# Fitting a nanobody to a glycine loop on a DUF3277 protein

How does a binder grip a surface that has few side chains to hold? The target is a DUF3277 domain-containing protein, and the site centres on a loop in which two glycines are followed by an isoleucine and a valine. Glycine offers little beyond its backbone, so a binder must displace water from polar peptide groups while also fitting the nonpolar side chains around them.

Target sequence: MSNEVHEYDAMNVTTTVGGIVITGYSDGSLVECSQDNDNFTTKVSAQGDVGVANSNNPLGTIKIMLTQTSPSLSYLNQLANSKATVPIWVTSNNEMKEKIGGTKAKVTKPADAKFSNNIEDREFDLKVFDYTVVPG

Starting nanobody: QVQLVESGGGMVQPGGSLRLSCAASGFISDDDLMSWVRRAPGKGPEWVSVIYIKDGSTSYADSVEGRFTISRDNAKNTLYLQMNSLKPEDTALYYCARTVEGPSGPTSYWGQGTQVTVSS

The two are predicted to dock like this:
């Protein structure tokens, strides 16, 4: 049993899109990374037998949450409008180093916009065609 | 201290060529990324190209693929953008950007830009 303390600071998580650092994140939610599909599927028969099928689908999704005042908003909207294929990398420079992303991604659409008397969030989904989690 | 100075812009006729240069201060680390971004009059920033210093891999916006080439001269700490078959829609202020690893993660630095004008 280990009593070690490990520290994590969200300020050490950085995302680059097209080689450019993205800034102006929403408070509390920065970036979410997920692979779209499992690496395999299973099926259990009526008799309890298990079948497994492997999958080679490398699609993933990276969600970026910015405030409407973010200086990166115009850049990501322009990437969406131009349908550019860009690299995206999410890097955690914490005690446990992580690098997640891919070399080919698209911003799926411009962020939905809400205008109110509050500062609102702007969410971008990037579809990553070669989703990669670099082992630490 | 990171400084970037772009040069090589100017006026050119449609179909012409220009080569932009971006001189970077200090030593460029293998972990750096270098990019070109342009801003046309009345438009937001448009990503053009990126090069990964470590392996030399490159990527381009669809609008310039096949016409523009990003490259780097390691000995001169200089990034280049060779622009061929220029069109009026390529008219813009072209910035180079360098993304440098630091203690708290990567930071992007920008030059002042060099103007490219494509017109008859």
């Amino acid at each position: 049993m280990s009593n070690e303390v490990h520290e994590y600071d969200a300020m050490n998580v950085t995302t680059t899109v097209g080689g450019i650092v993205i800034t102006g994140y929403s408070d509390g939610s920065l970036v979410e990374c997920s692979q779209d599909n499992d690496n395999f599927t299973t099926k259990v028969s009526a008799q309890g037998d298990v079948g497994v099928a492997n999958s080679n689908n490398p699609l993933g999704t990276i969600k970026i949450m910015l405030t409407q005042t973010s200086p990166s908003l115009s850049y990501l909207n322009q990437l969406a409008n131009s349908k550019a294929t860009v690299p995206i990398w999410v890097t955690s420079n914490n005690e446990m180093k992580e690098k997640i992303g891919g070399t080919k991604a698209k911003v799926t659409k411009p962020a939905d916009a809400k205008f109110s008397n509050n500062i609102e969030d702007r969410e971008f989904d990037l579809k990553v065609f070669d989703y990669t989690v670099v082992p630490g | 201290q990171v400084q970037l100075v772009e040069s090589g812009g100017g006026m050119v006729q449609p179909g012409g060529s220009l080569r932009l240069s971006c001189a970077a201060s200090g030593f460029i680390s293998d972990d750096d990324l270098m990019s070109w971004v342009r801003r046309a009059p009345g438009k937001g920033p448009e990503w053009v190209s990126v090069i990964y210093i470590k392996d030399g891999s490159t990527s381009y916006a669809d609008s310039v693929e096949g016409r523009f080439t990003i490259s780097r001269d390691n000995a001169k700490n200089t990034l280049y953008l060779q622009m061929n078959s220029l069109k009026p829609e390529d008219t813009a202020l072209y910035y180079c950007a360098r993304t440098v690893e630091g203690p708290s993660g990567p930071t992007s630095y920008w030059g002042q830009g060099t103007q490219v004008t494509v017109s008859s």

The structures and binding effects described here are all computed, and none is measured. Numbering runs sequentially along each chain and follows no antibody scheme.

In the starting model, nanobody S35 and W47 hydrogen bond to the backbone of target G18, nanobody T99 to that of target G19, and nanobody S108 to that of target V21. Framework residues V37 and W110 rest against target I20. Framework P45 meets Y75 on a target helix, and W47 also covers target Y75, V86 and P87. In CDR2, V50 touches target G18 and P87, while Y52 lies against target W89 and hydrogen bonds to it.

Each mutant is built on, and compared with, the working design, meaning the best sequence so far.

## The flanks of the interface

With L33V in CDR1 and S108N in CDR3, predicted affinity rises. The shorter V33 still touches target G19, as leucine does. N108 keeps serine's backbone hydrogen bond and packing at target V21, and its longer side chain also reaches target I20. Elsewhere, nanobody S59 comes into contact with target P87. Fuller coverage of the loop is a plausible cause, although the two edits cannot be credited separately. This mutant becomes the working design.

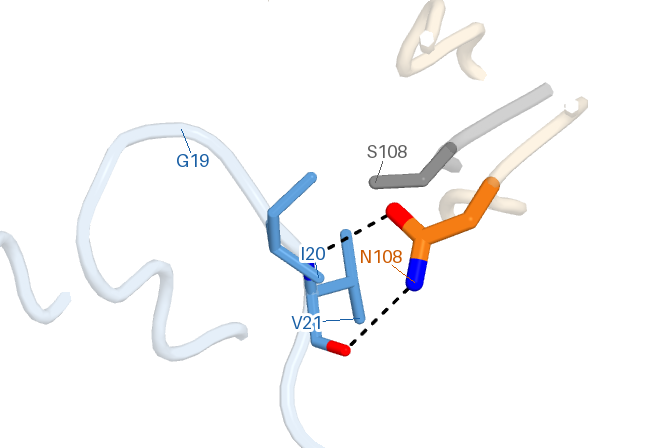
The S108N edit, with the old side chain in gray, the new one in orange, and target G19, I20 and V21 in blue. These views use one predicted model apiece and draw its polar contacts as dashes; only those that persist from model to model count as bonds in the text.

The CDR2 edit S59T is expected to hurt. Threonine retains the hydroxyl and adds a methyl group, which might seem a good match for a proline ring, but both residues simply rest against target P87. The contacts do not explain the drop, and S59 stays.

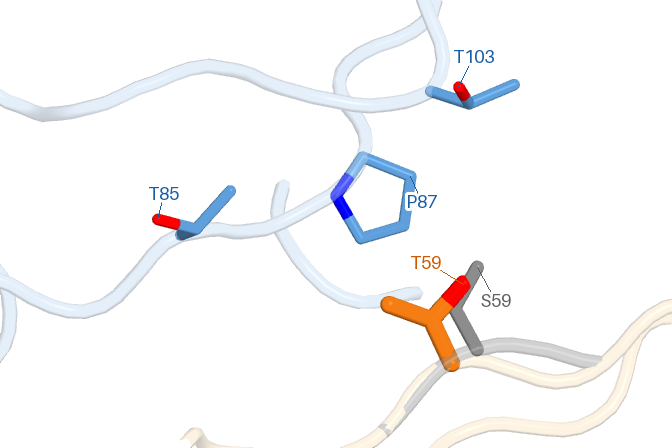
The S59T edit with target T85, P87 and T103.

A mutant combining T99D and N108F in CDR3 is far less likely to bind, by the model. In the working design, T99 hydrogen bonds to the target G19 backbone and N108 to the V21 backbone, and both touch target V21. The mutant has no reliable bound structure, so its contacts are unknown. Aspartate may bring an unpaired charge against the loop, and phenylalanine adds bulk with no side-chain hydrogen bonding. Either could be costly, and neither is kept.

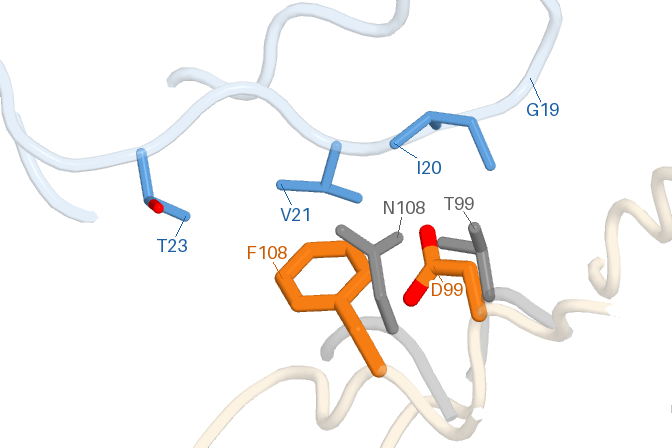
N108F and T99D laid onto the working design's pose, with target G19, I20, V21 and T23.

## The glycine pair and the nearby strands

Predicted affinity falls sharply with S35F in CDR1 and P106H in CDR3. The small S35 side chain sits at the target G18 backbone, while P106 lies against target V21 and the strand residue T14. After the edits, the model cannot place the nanobody with confidence. A phenyl ring probably has no room where serine fits, and replacing proline may loosen CDR3, but the pair does not reveal which matters more. Both edits are dropped.

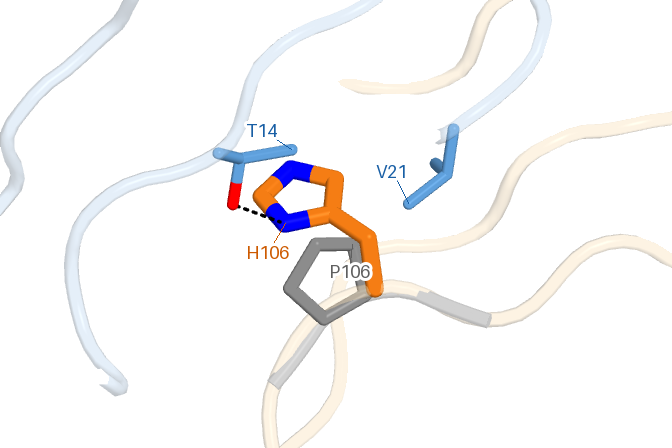
The P106H edit with target T14 and V21.

On its own, Y52F in CDR2 ranks far lower. Y52 in the working design leans on W89 in a target strand, whereas F52 contacts target P87 instead, as does nanobody V50 in this mutant. The only chemical difference is the hydroxyl, which may help hold the ring beside the tryptophan. The starting model's hydrogen bond to target W89 is not seen in the working design, however, so the loss cannot simply be assigned to a broken bond. Tyrosine stays.

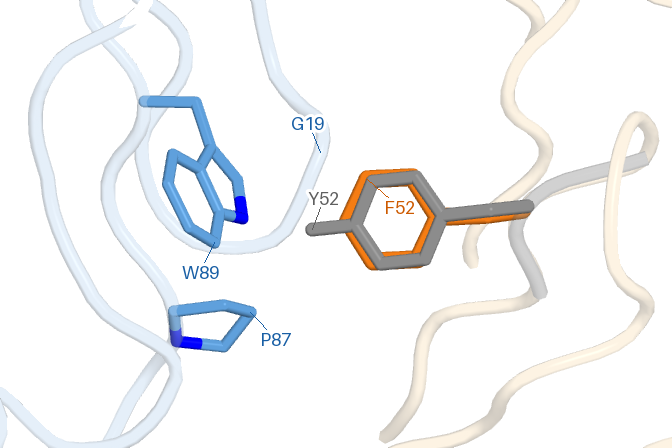
The Y52F edit with target G19, P87 and W89.

The mutant carrying V33Q and N108K is expected to be a much weaker binder. It replaces a compact nonpolar side chain at target G19 with a longer polar one, and a neutral amide at target I20 and V21 with a flexible, charged lysine. No dependable complex emerges. A reasonable inference is that the new groups are costly to strip of water against a loop with no charge to compensate. V33 and N108 remain.

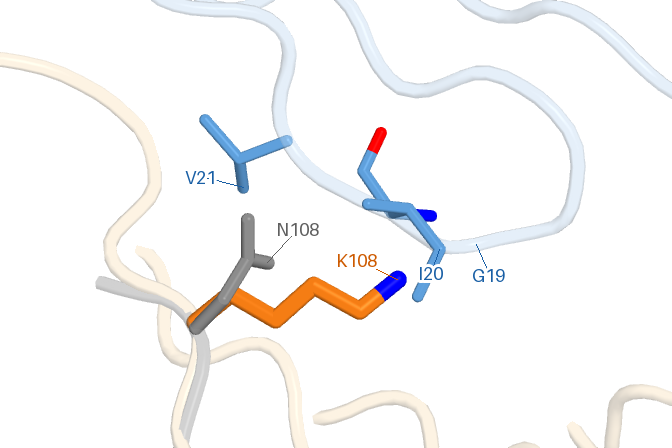
N108K superimposed on the working design's pose, with target G19, I20 and V21.

Pairing S35N with T99L makes binding far less likely, by the model. Both original residues hydrogen bond to the target's glycine backbone, S35 at G18 and T99 at G19. Asparagine is still polar but has a different reach and geometry, while leucine is larger than threonine and has no hydroxyl. The mutant's placement is too uncertain to read, though a poorer fit to the glycines seems likely. The working design is unchanged.

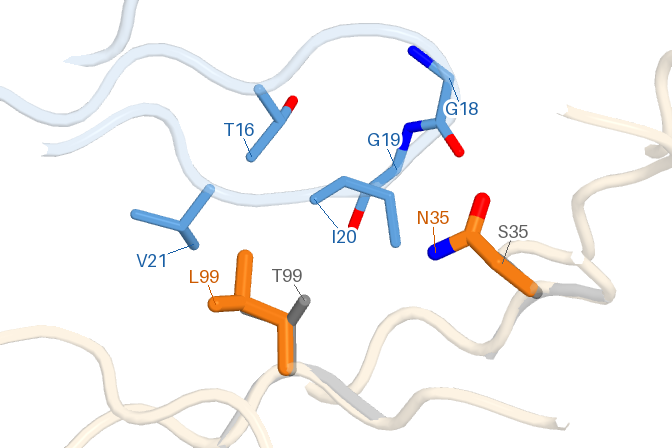
T99L and S35N laid onto the working design's pose, with target T16 and the loop from G18 to V21.

Together, Y52W and P106Y are expected to hurt badly. Larger aromatic groups replace the tyrosine at target W89 and the proline at target T14 and V21, and the model finds no convincing way to seat the result. Extra ring surface is useful only where there is room for it, and these rings may crowd the target or reshape their own loops. Neither edit is carried forward.

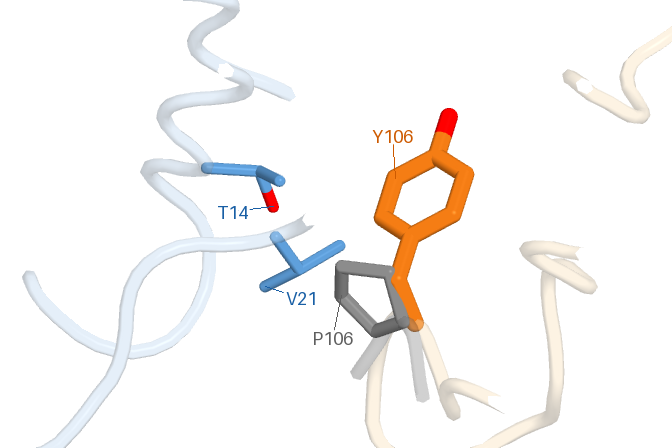
P106Y placed on the working design's pose, with target T14 and V21.

## Along CDR3

The mutant with E101D and N108T ranks higher. Neither glutamate nor aspartate at nanobody position 101 makes a lasting contact with the target. T108 keeps asparagine's packing against target I20 and its hydrogen bond to the V21 backbone, but nanobody positions 99, 106 and 108 all lose their packing against target V21. More contact is therefore not the explanation. Threonine may present its hydrogen-bonding group with less flexibility, or D101 may influence the shape of CDR3. Both edits enter the working design.

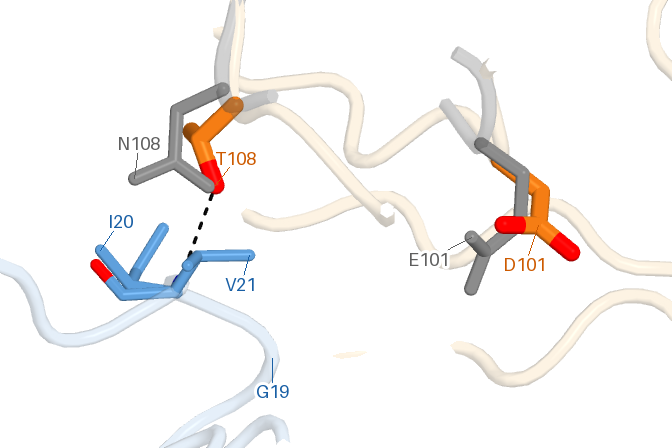
The N108T and E101D edits with target G19, I20 and V21.

With V100T, predicted affinity rises. This edit exchanges a methyl for a hydroxyl in a side chain of nearly the same shape, and neither version steadily touches the target. The visible change lies elsewhere, as nanobody Y52 now rests on target P87 as well as W89. The benefit belongs to this edit but appears indirect, perhaps through the conformation or solvation of CDR3. T100 joins the working design.

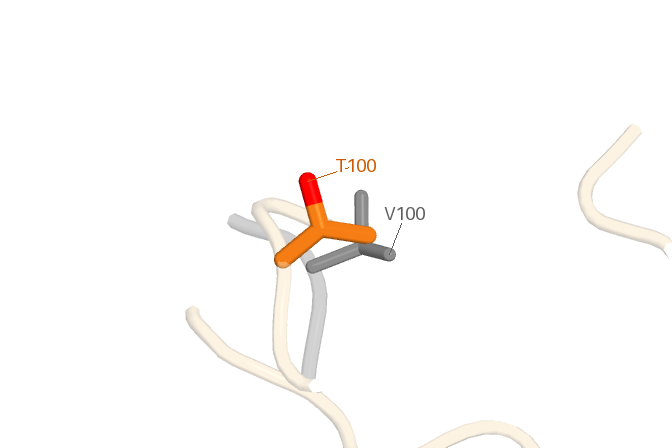
The V100T edit, with no target residue near enough to be drawn.

## The centre and rim of the site

The CDR1 edit S35T leaves predicted affinity about the same. T35 preserves the hydrogen bond to the target G18 backbone and adds packing against target I20. Meanwhile, nanobody V37 loses contact with that isoleucine, and nanobody S59 loses contact with target P87. The gain and losses may cancel, which is a reason to look beyond the edited residue. The working design keeps S35.

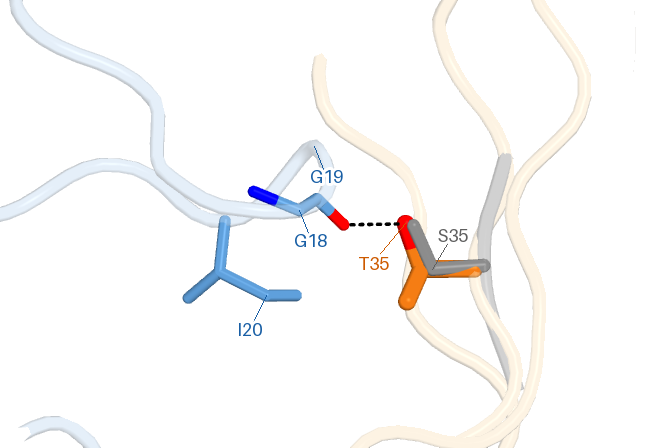
The S35T edit with target G18, G19 and I20.

Combining Y52N in CDR2 with T107S in CDR3 gives a mutant that ranks far lower. Where Y52 spans target P87 and W89, the short N52 holds no steady contact, and nanobody S59 also leaves target P87. Nanobody position 107 only grazes target V21 as either threonine or serine. Loss of the aromatic ring is the likelier cause, though the edits are not tested apart. Both are discarded.

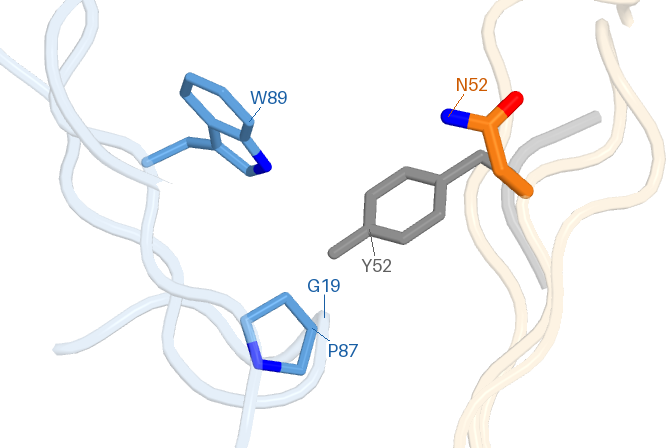
The Y52N edit with target G19, P87 and W89.

T107V is expected neither to help nor to hurt appreciably. Valine has threonine's branched shape without its hydroxyl, and both make only glancing contact with target V21. Polarity seems to matter little at this peripheral position, and T107 is retained.

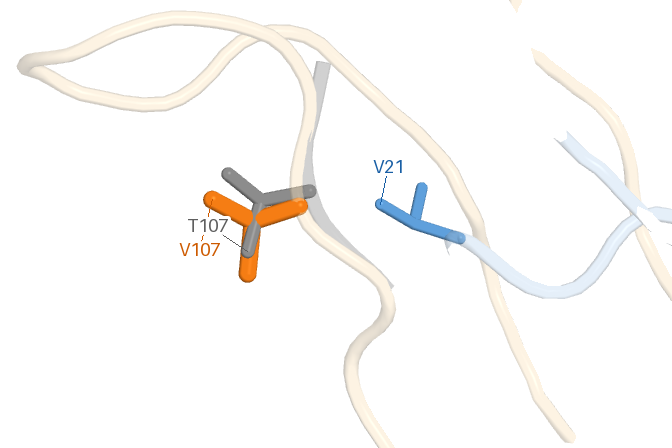
The T107V edit with target V21.

With S35Y and T108K, the nanobody is expected to be a far weaker binder. The working design uses S35 to bond to the target G18 backbone, and T108 to bond to the V21 backbone while touching target I20 and V21. The mutant yields no trustworthy pose. Tyrosine has a hydroxyl, but probably holds it much too far out to stand in for serine, and lysine again puts charge beside nonpolar side chains. Neither edit is adopted.

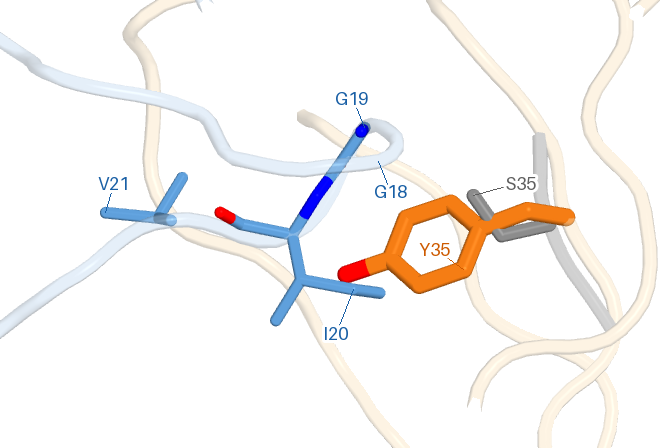
S35Y superimposed on the working design's pose, with target G18, G19, I20 and V21.

For the mutant with S35K and Y52F, predicted affinity falls steeply. The edits alter the serine bonded to target G18 and the tyrosine covering target P87 and W89, and the model settles on no clear complex. Y52F alone is already strongly unfavorable in an earlier working design, so this result says little about lysine itself, although a long charged group looks ill suited to the glycine loop. The working design stands.

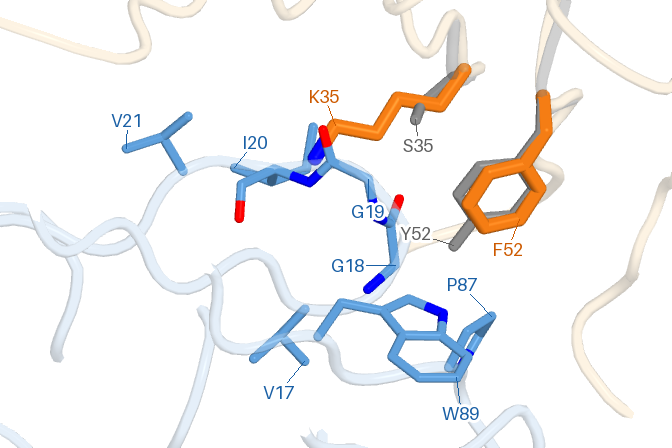
Y52F and S35K laid onto the working design's pose, with target V17 through V21, P87 and W89.

## The whole interface

The best design overall is the one reached with V100T. It differs from the start by L33V, V100T, E101D and S108T, ranks far higher, and has a confidently predicted interface.

Final nanobody: QVQLVESGGGMVQPGGSLRLSCAASGFISDDDVMSWVRRAPGKGPEWVSVIYIKDGSTSYADSVEGRFTISRDNAKNTLYLQMNSLKPEDTALYYCARTTDGPSGPTTYWGQGTQVTVSS

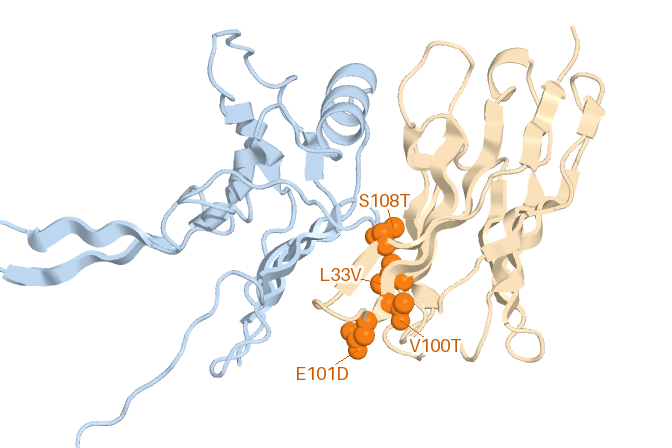
The final complex, with the target in pale blue, the nanobody in pale orange, and side chains that differ from the start as orange spheres.

The predictions favor small, neutral hydrogen-bonding side chains facing the target loop's backbone: serine or threonine at nanobody position 35 for target G18, threonine at 99 for target G19, and threonine at 108 for target V21, where serine and asparagine also make the bond. At nanobody position 52 they favor tyrosine, lying across target P87 and W89, and even phenylalanine is a poor substitute. Serine is preferred to threonine at 59.

Nonpolar packing surrounds these positions. Nanobody V37 and W110 meet target I20, P45 meets the target helix at S74 and Y75, and P106 meets target T14. Nanobody W47 and V50 cover target G18 and P87, with W47 also bonding to the glycine backbone. Of these nanobody residues only P106 is ever edited, so the case for the others rests on the modelled structure.

The changes to avoid are bulky or charged side chains at nanobody positions 35, 99 and 108, and aromatic replacements for P106, bearing in mind that this evidence comes from paired edits. The predicted gains come from conservative changes that preserve the backbone hydrogen bonds, including one at CDR3 position 100, which has no steady contact with the target.